User: A leucine on one helix of my target, an acetyltransferase from Bacillaceae, sits where the CDR2 and CDR3 of a nanobody meet.

Here is the target: MKDKVKLRVALPEEEEILYSLYVSTRKSEFAILEWDEQQIEGLLRMQYDAQKVSYQQQFPNAKYEIIMYEDVGIGRLIAEVQQKAIRLIDIFILPEYRGRGICTTLLKELQQIAAELRLPLELNVLMGNPAQRLYERLGFVVTDETPPYLLMIWEVDR

Here is the starting nanobody: EVQLVESGGRLVRTGGSLRLSCAASGRSISDYTMGWFRQAPGKEREVVAAITNFIGLAWHADFVKGRFTISRDNAKNTVYLQMNSLKPEDTAVYYCAAGRGLLGEEEYDYWGQGTQVTVSS

Co-folded model of the target and the binder:
């Protein structure tokens, strides 16, 4: 898996590529709504822009990485080493690349770095998001709730 | 084999800024964790900053947090250390290193010859 997956830092001029990946990842979430594509994309642009402002304010030093699978950009990862934790700020991949162990590989790599630094690995997950099961299977536990998010933490015990 | 050559070390005044570069040859740095170490006269060599290879996470020692920033440019096969708000205590020979660990000096297999940074009062 690591031989097929690479990350590279997103360049400032690649913002529209990141937005395109964001849209492609999230578009299916709105399939139940009877909106046309322009309405859905309008909502997603607004949500992407709001998230971008929020992340820049909360995590001004975080680097944005494009997840590459066999030289194709398929998603985004944002993480940083903080004073008391490694924070996984965001991770997503295109639906057609899910179920291949890509996210598991990246999460285990973050866990290895956290263990080497003797820091916990932290993330927020939306309540009801299926990804919560993956995080629990990897040993993350819920430690706090700030609706609509759960705070989950992984710590090396050994 | 990886060969590492540091550059950019010089005399600067307290409060000044400096950017160190580490050019690599022989192999791509994309396969390695890259680190900056420093050794002041009469002191042991200590890790200043490191950046991982697969997921590019940067770590900085507490004594340089907020002042120094490690970065890497895999396309140029180069690692940088941006040094701001320099203090006389930062005076040292700075070494670039490549390896498979993160913080331990013995985890780094390849070392540069060092570049001298001197911070005057």
């Amino acid at each position: 898996m690591k031989d097929k997956v690479k990350l590279r830092v997103a360049l400032p001029e690649e913002e529209e590529i990141l937005y395109s990946l964001y849209v492609s990842t999230r578009k299916s979430e709105f399939a139940i709504l009877e909106w046309d594509e322009q309405q859905i994309e309008g909502l997603l642009r607004m949500q992407y822009d709001a998230q971008k402002v929020s992340y820049q304010q909360q995590f001004p030093n975080a680097k944005y990485e494009i997840i590459m699978y066999e030289d194709v950009g398929i998603g985004r990862l944002i993480a940083e080493v903080q004073q008391k934790a490694i924070r996984l700020i965001d991770i997503f991949i295109l639906p057609e690349y899910r179920g291949r162990g890509i996210c598991t590989t990246l999460l285990k790599e973050l866990q290895q770095i956290a263990a080497e630094l003797r820091l916990p690995l932290e993330l927020n997950v939306l309540m009801g998001n299926p990804a919560q099961r993956l995080y629990e299977r990897l040993g993350f536990v819920v430690t706090d709730e700030t609706p609509p998010y759960l705070l989950m933490i992984w710590e090396v015990d050994r | 084999e990886v060969q590492l050559v540091e550059s950019g070390g010089r005399l600067v005044r307290t409060g000044g800024s400096l950017r160190l570069s580490c050019a690599a040859s022989g192999r791509s740095i994309s396969d390695y964790t890259m680190g900056w170490f420093r050794q002041a006269p009469g002191k042991e060599r200590e890790v200043v900053a490191a950046i991982t290879n697969f997921i590019g996470l940067a770590w900085h020692a507490d004594f340089v947090k907020g002042r120094f920033t490690i970065s890497r440019d895999n396309a140029k096969n180069t690692v940088y250390l941006q040094m701001n708000s320099l203090k006389p205590e930062d005076t040292a020979v700075y070494y670039c290193a490549a390896g498979r660990g993160l913080l331990g000096e013995e985890e780094y297999d390849y070392w540069g010859q060092g570049t001298q940074v001197t911070v005057s009062s």

How do they fit together?

Advisor: All structures and outcomes here are computed predictions of the interface, with no experiment behind them. Numbering runs sequentially along each chain, without an antibody scheme.

That leucine is target L117, touched by binder W59 from CDR2 and L102 and L103 from CDR3. Elsewhere in CDR2, binder F54, I55 and L57 cover a largely hydrophobic surface between the target's helix and strands. Binder T52 rests on target I113, and the backbone of binder G56 hydrogen-bonds to target E65.

User: Each round builds on the best design so far. Is this binder improved by A58->L?

Advisor: It appears not; predicted binding worsens greatly. The alanine only grazes target V81, while leucine lies against target K63. Meanwhile, binder F54 loses target L7 and binder L57 loses target E80, so the extra bulk may shift CDR2 in this design.

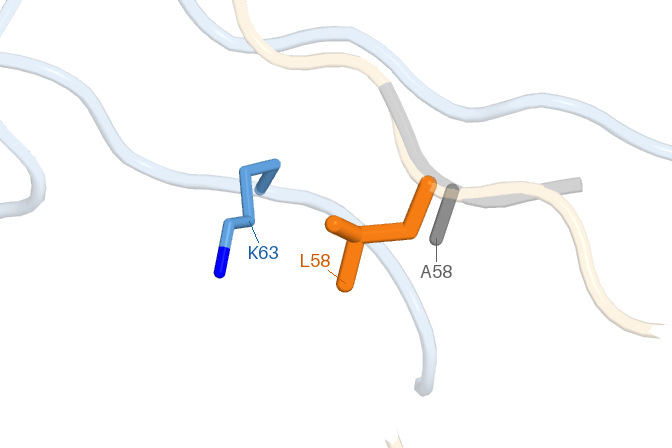
Binder A58->L beside target K63, with the old side chain gray, the new one orange and the target residue blue. Here and below, any dashes link polar atoms that lie close in one sampled model; the text goes by what most predictions agree on, which may be fewer bonds.

User: After I55->L, how well does this binder bind?

Advisor: Probably far less well than before. Isoleucine nestles among target L7, L77, L106, E109 and L110, but with leucine no reliable binding arrangement emerges. Both are hydrophobic and equal in size, which suggests that this pocket depends on isoleucine's particular shape.

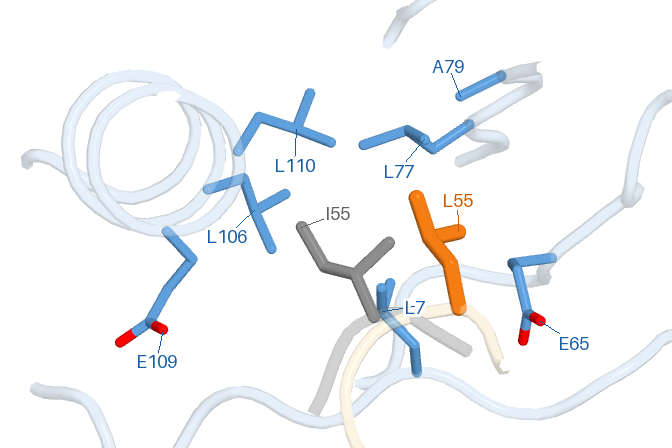
Binder I55->L among target L7, L77, L106, E109 and L110.

User: Is L102->F harmful or helpful to the complex?

Advisor: Very harmful, by prediction. The leucine lies against target E116 and L117, and the phenylalanine variant cannot be placed with confidence. A broad, rigid ring may fit this stretch of helix poorly despite being hydrophobic.

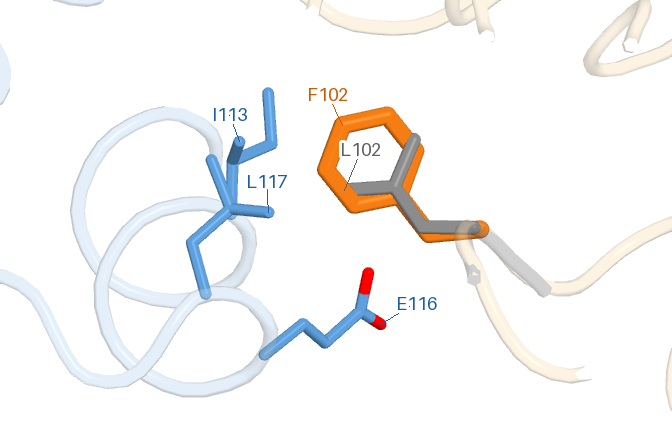
Binder L102->F laid onto the earlier pose, near target I113, E116 and L117.

User: Is the binder improved by T52->S + F54->I + G56->Q?

Advisor: It appears not; modelled binding worsens. Serine still touches target I113, and glutamine keeps the backbone hydrogen bond to target E65. At binder position 54, isoleucine retains target K2 and E109 but gives up the ring's contacts with V5, L7, T105 and L106. That smaller footprint is a plausible cause, though the mutations are not separated here.

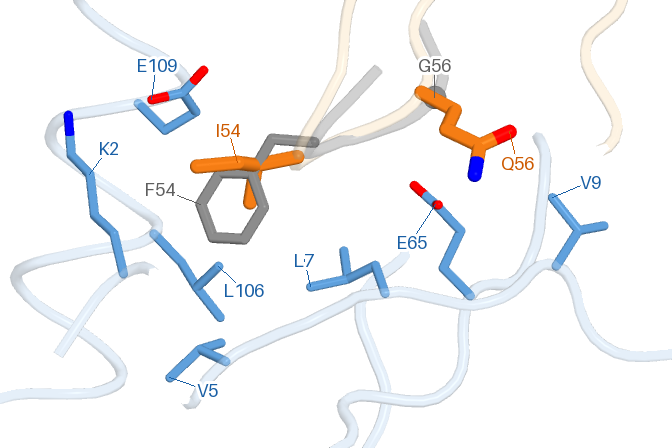
Binder F54->I + G56->Q with target K2, V5, L7, E65, L106 and E109.

User: How well does it bind after L102->N?

Advisor: Probably much less well. The prediction no longer settles on a binding position. Asparagine is near leucine in size but polar, so it is presumably a poor partner for target L117 and the carbon stem of E116.

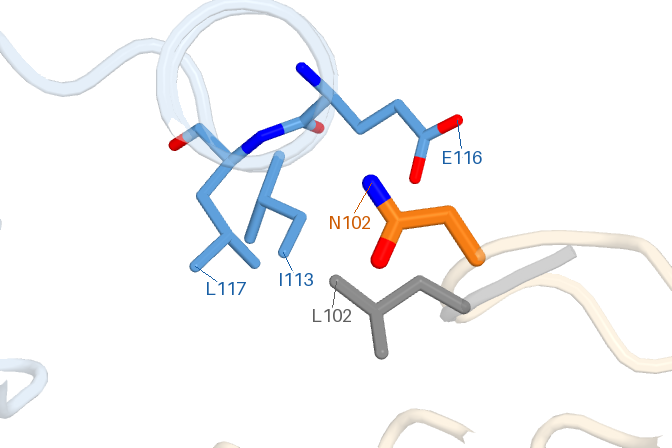
Binder L102->N overlaid on the earlier pose, beside target I113, E116 and L117.

User: Is F54->Y + I55->Y + L102->N harmful or helpful?

Advisor: Predicted to be very harmful, leaving no trustworthy pose. The tyrosines add a hydroxyl where binder F54 meets target V5 and L7, and a large ring where binder I55 fits against target L77 and L110. Either could be costly, but L102->N already does severe damage alone, so their share is unknown.

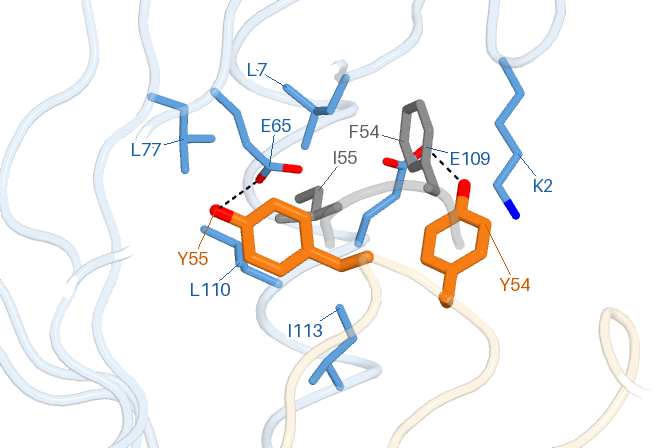
Binder F54->Y + I55->Y with target K2, L7, L77, E109 and L110.

User: Does W59->S improve the binder?

Advisor: It appears not; expected binding falls sharply. Tryptophan rests on target L117, and with serine the nanobody's placement becomes uncertain. A small polar side chain probably cannot replace the cover that the broad ring gives that leucine.

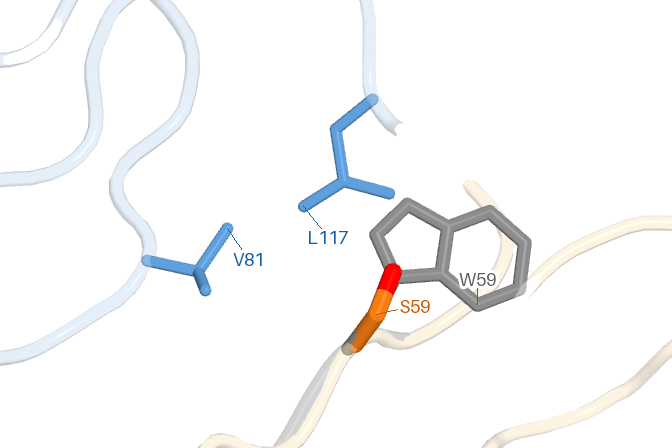
Binder W59->S laid onto the earlier pose, with target V81 and L117.

User: After T52->A, how well does it bind?

Advisor: Probably less well than before. Alanine still touches target I113, as threonine does, but binder F54 loses contact with target T105. Threonine may help hold the neighbouring part of CDR2 in shape.

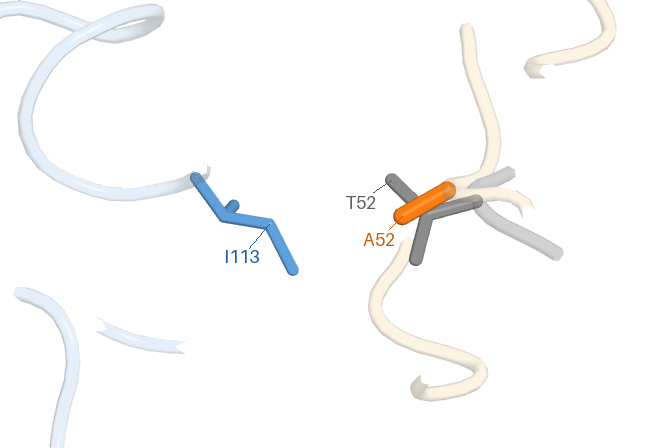
Binder T52->A next to target I113.

User: Does L57->M harm or help the complex?

Advisor: It is predicted to harm it greatly. Leucine reaches target A79, E80, V81 and I86 on the strands and I113 on the helix. Methionine yields no dependable pose, perhaps because its longer, flexible chain fills that space less snugly than a branched one.

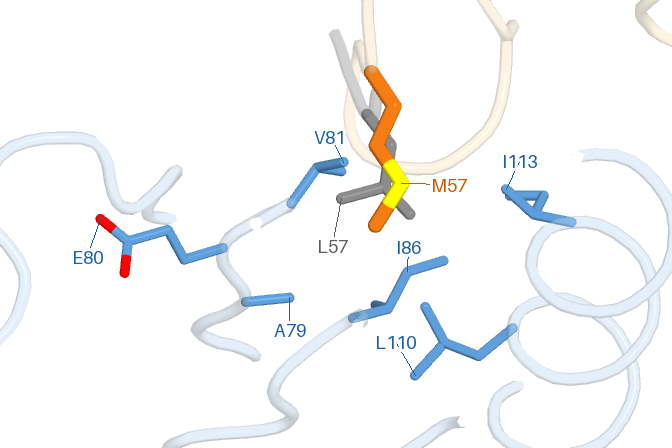
Binder L57->M among target A79, E80, V81, I86 and I113.

User: Is the binder improved by T52->S + L102->G + D109->L?

Advisor: It appears not; computed binding is far worse, with no clear docking position. Binder T52 touches target I113, whereas binder D109 has no steady partner on the target. Glycine at 102 removes the side chain lying on target E116 and L117, a likely cost, although this round cannot apportion the loss.

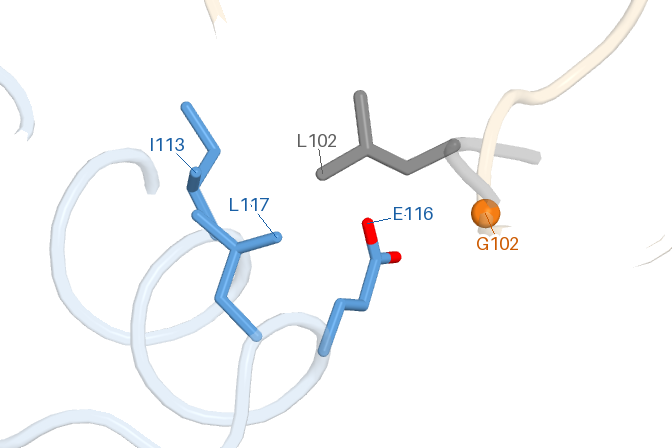
Binder L102->G superposed on the earlier pose, near target I113, E116 and L117.

User: After N53->D, how well does it bind?

Advisor: Probably about as well as before. The asparagine makes no lasting target contact. Aspartate brings a negative charge near target E109, which could repel it, yet no clear penalty appears. With no gain either, the best design so far keeps N53.

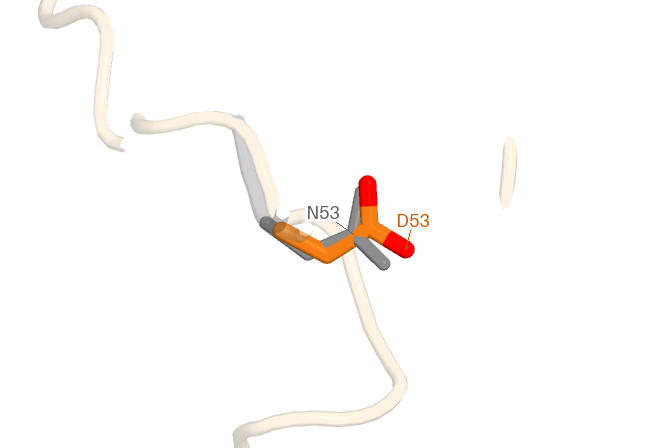
Binder N53->D, with no target residue close enough to be drawn.

User: Is L102->G alone harmful or helpful?

Advisor: Very harmful in the prediction. Without the leucine against target E116 and L117, no convincing complex emerges, so this mutation is enough by itself for a large loss. Glycine removes packing surface and may also loosen CDR3.

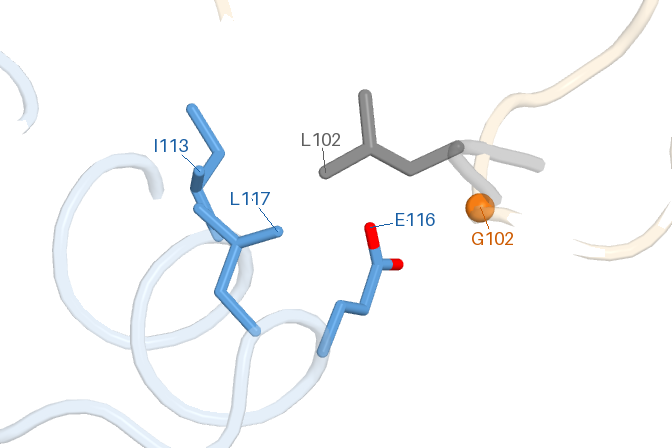
Binder L102->G laid onto the earlier pose, with target I113, E116 and L117.

User: Does T52->I + I55->P + L57->I improve the binder?

Advisor: It appears not; predicted binding drops steeply, and the pose is unresolved. The original residues span the surface from target L7 to V81 and I113. Proline restricts the backbone, while the isoleucines add bulk at binder position 52 and move the branch point at 57. Any of these might spoil the fit.

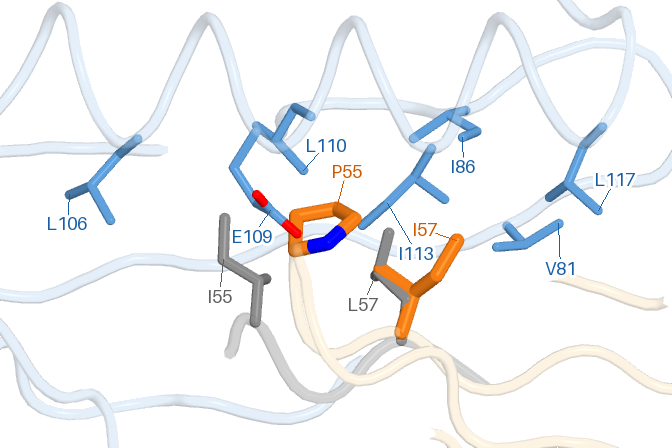
Binder I55->P + L57->I overlaid on the earlier pose, with target V81, I86, L106, L110 and I113.

User: After A58->L + L102->I + E107->R, how well does it bind?

Advisor: Probably better than before, and this becomes the best design so far. Binder E107 has no steady target contact, but arginine reverses its charge and forms a salt bridge with target E116. Binder I102 keeps leucine's contacts with target E116 and L117, adds I113, and makes a backbone hydrogen bond to E116. Binder L58 only brushes target K63 and V81.

The CDR3 contacts offer a plausible explanation, especially as A58->L alone is unfavourable. Still, neither CDR3 mutation is tested separately, so the credit belongs to the combination.

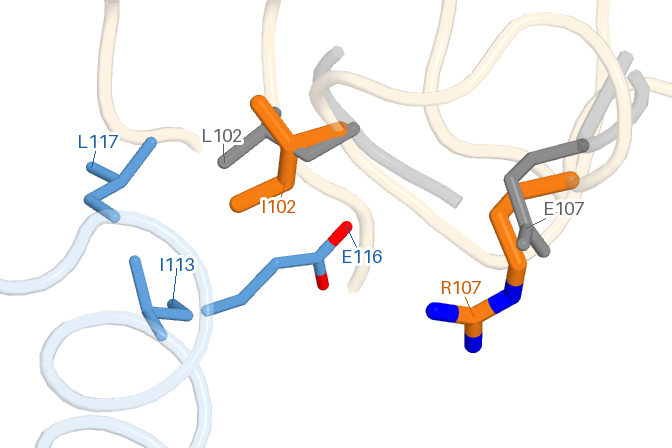
Binder L102->I + E107->R with target I113, E116 and L117.

User: On that design, is G56->T harmful or helpful?

Advisor: Helpful, by prediction, and it is carried forward. In that design the glycine scarcely reaches target E65. Threonine makes both a backbone hydrogen bond and a further hydrogen bond to E65, and lies against target V9. Its hydroxyl and methyl groups seem suited to a spot where an acid adjoins a hydrophobic residue. Binder L58 also settles against target K63, while binder F54 loses target L7.

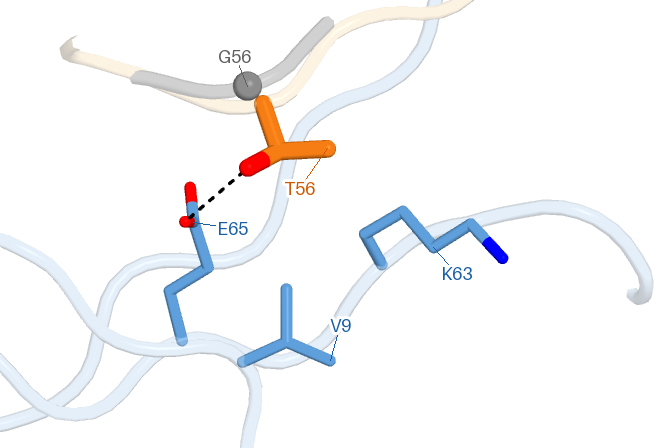
Binder G56->T with target V9, K63 and E65.

User: Is the binder improved by I55->K + L103->I + R107->K?

Advisor: It appears not; modelled binding is far worse, with no reliable placement. Lysine at binder position 55 would bring a charge among target L7, L77, L106 and L110, making it the likeliest culprit. The other mutations could also disturb the packing on target L117 and the salt bridge to target E116.

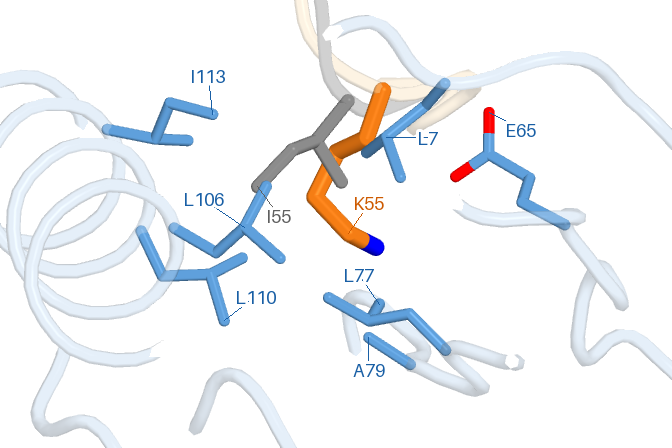
Binder I55->K among target L7, L77, L106 and L110.

User: Which design is best overall?

Advisor: The one carrying G56->T + A58->L + L102->I + E107->R. It is predicted to bind far better than the start, with a confidently modelled interface.

Its sequence is: EVQLVESGGRLVRTGGSLRLSCAASGRSISDYTMGWFRQAPGKEREVVAAITNFITLLWHADFVKGRFTISRDNAKNTVYLQMNSLKPEDTAVYYCAAGRGILGEERYDYWGQGTQVTVSS

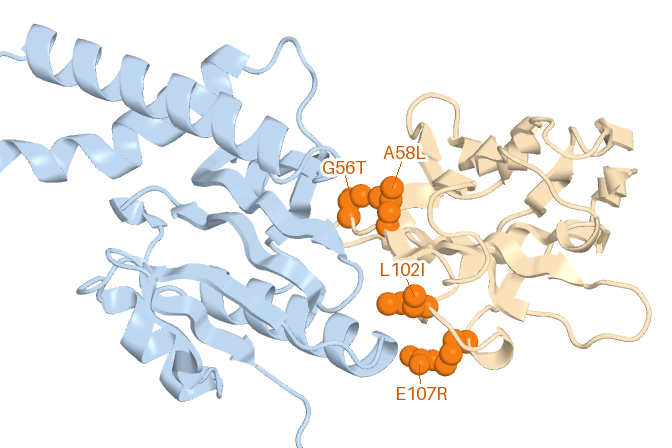
The whole final complex, with the target pale blue, the binder pale orange and side chains that differ from the start as orange spheres.

User: What does this target want from a binder?

Advisor: The predictions favor a closely fitted hydrophobic CDR2: an aromatic F54 over target V5 and L106, I55 in the leucine-rich pocket, L57 between the strands and target I113, and a broad W59 on target L117. In CDR3 they favor branched aliphatic side chains, I102 and L103, against the same helix.

Around that core, they favor binder T52 on target I113, binder T56 hydrogen-bonding to target E65, and a positive binder R107 facing target E116. Binder L58, I102 and R107 are supported only as a set.

They disfavor an aromatic ring, a polar amide or glycine at binder position 102, and shrinking binder T52 to alanine or W59 to serine. Even I55->L and L57->M sharply weaken predicted binding, so side-chain shape seems to matter in this core as well as hydrophobicity.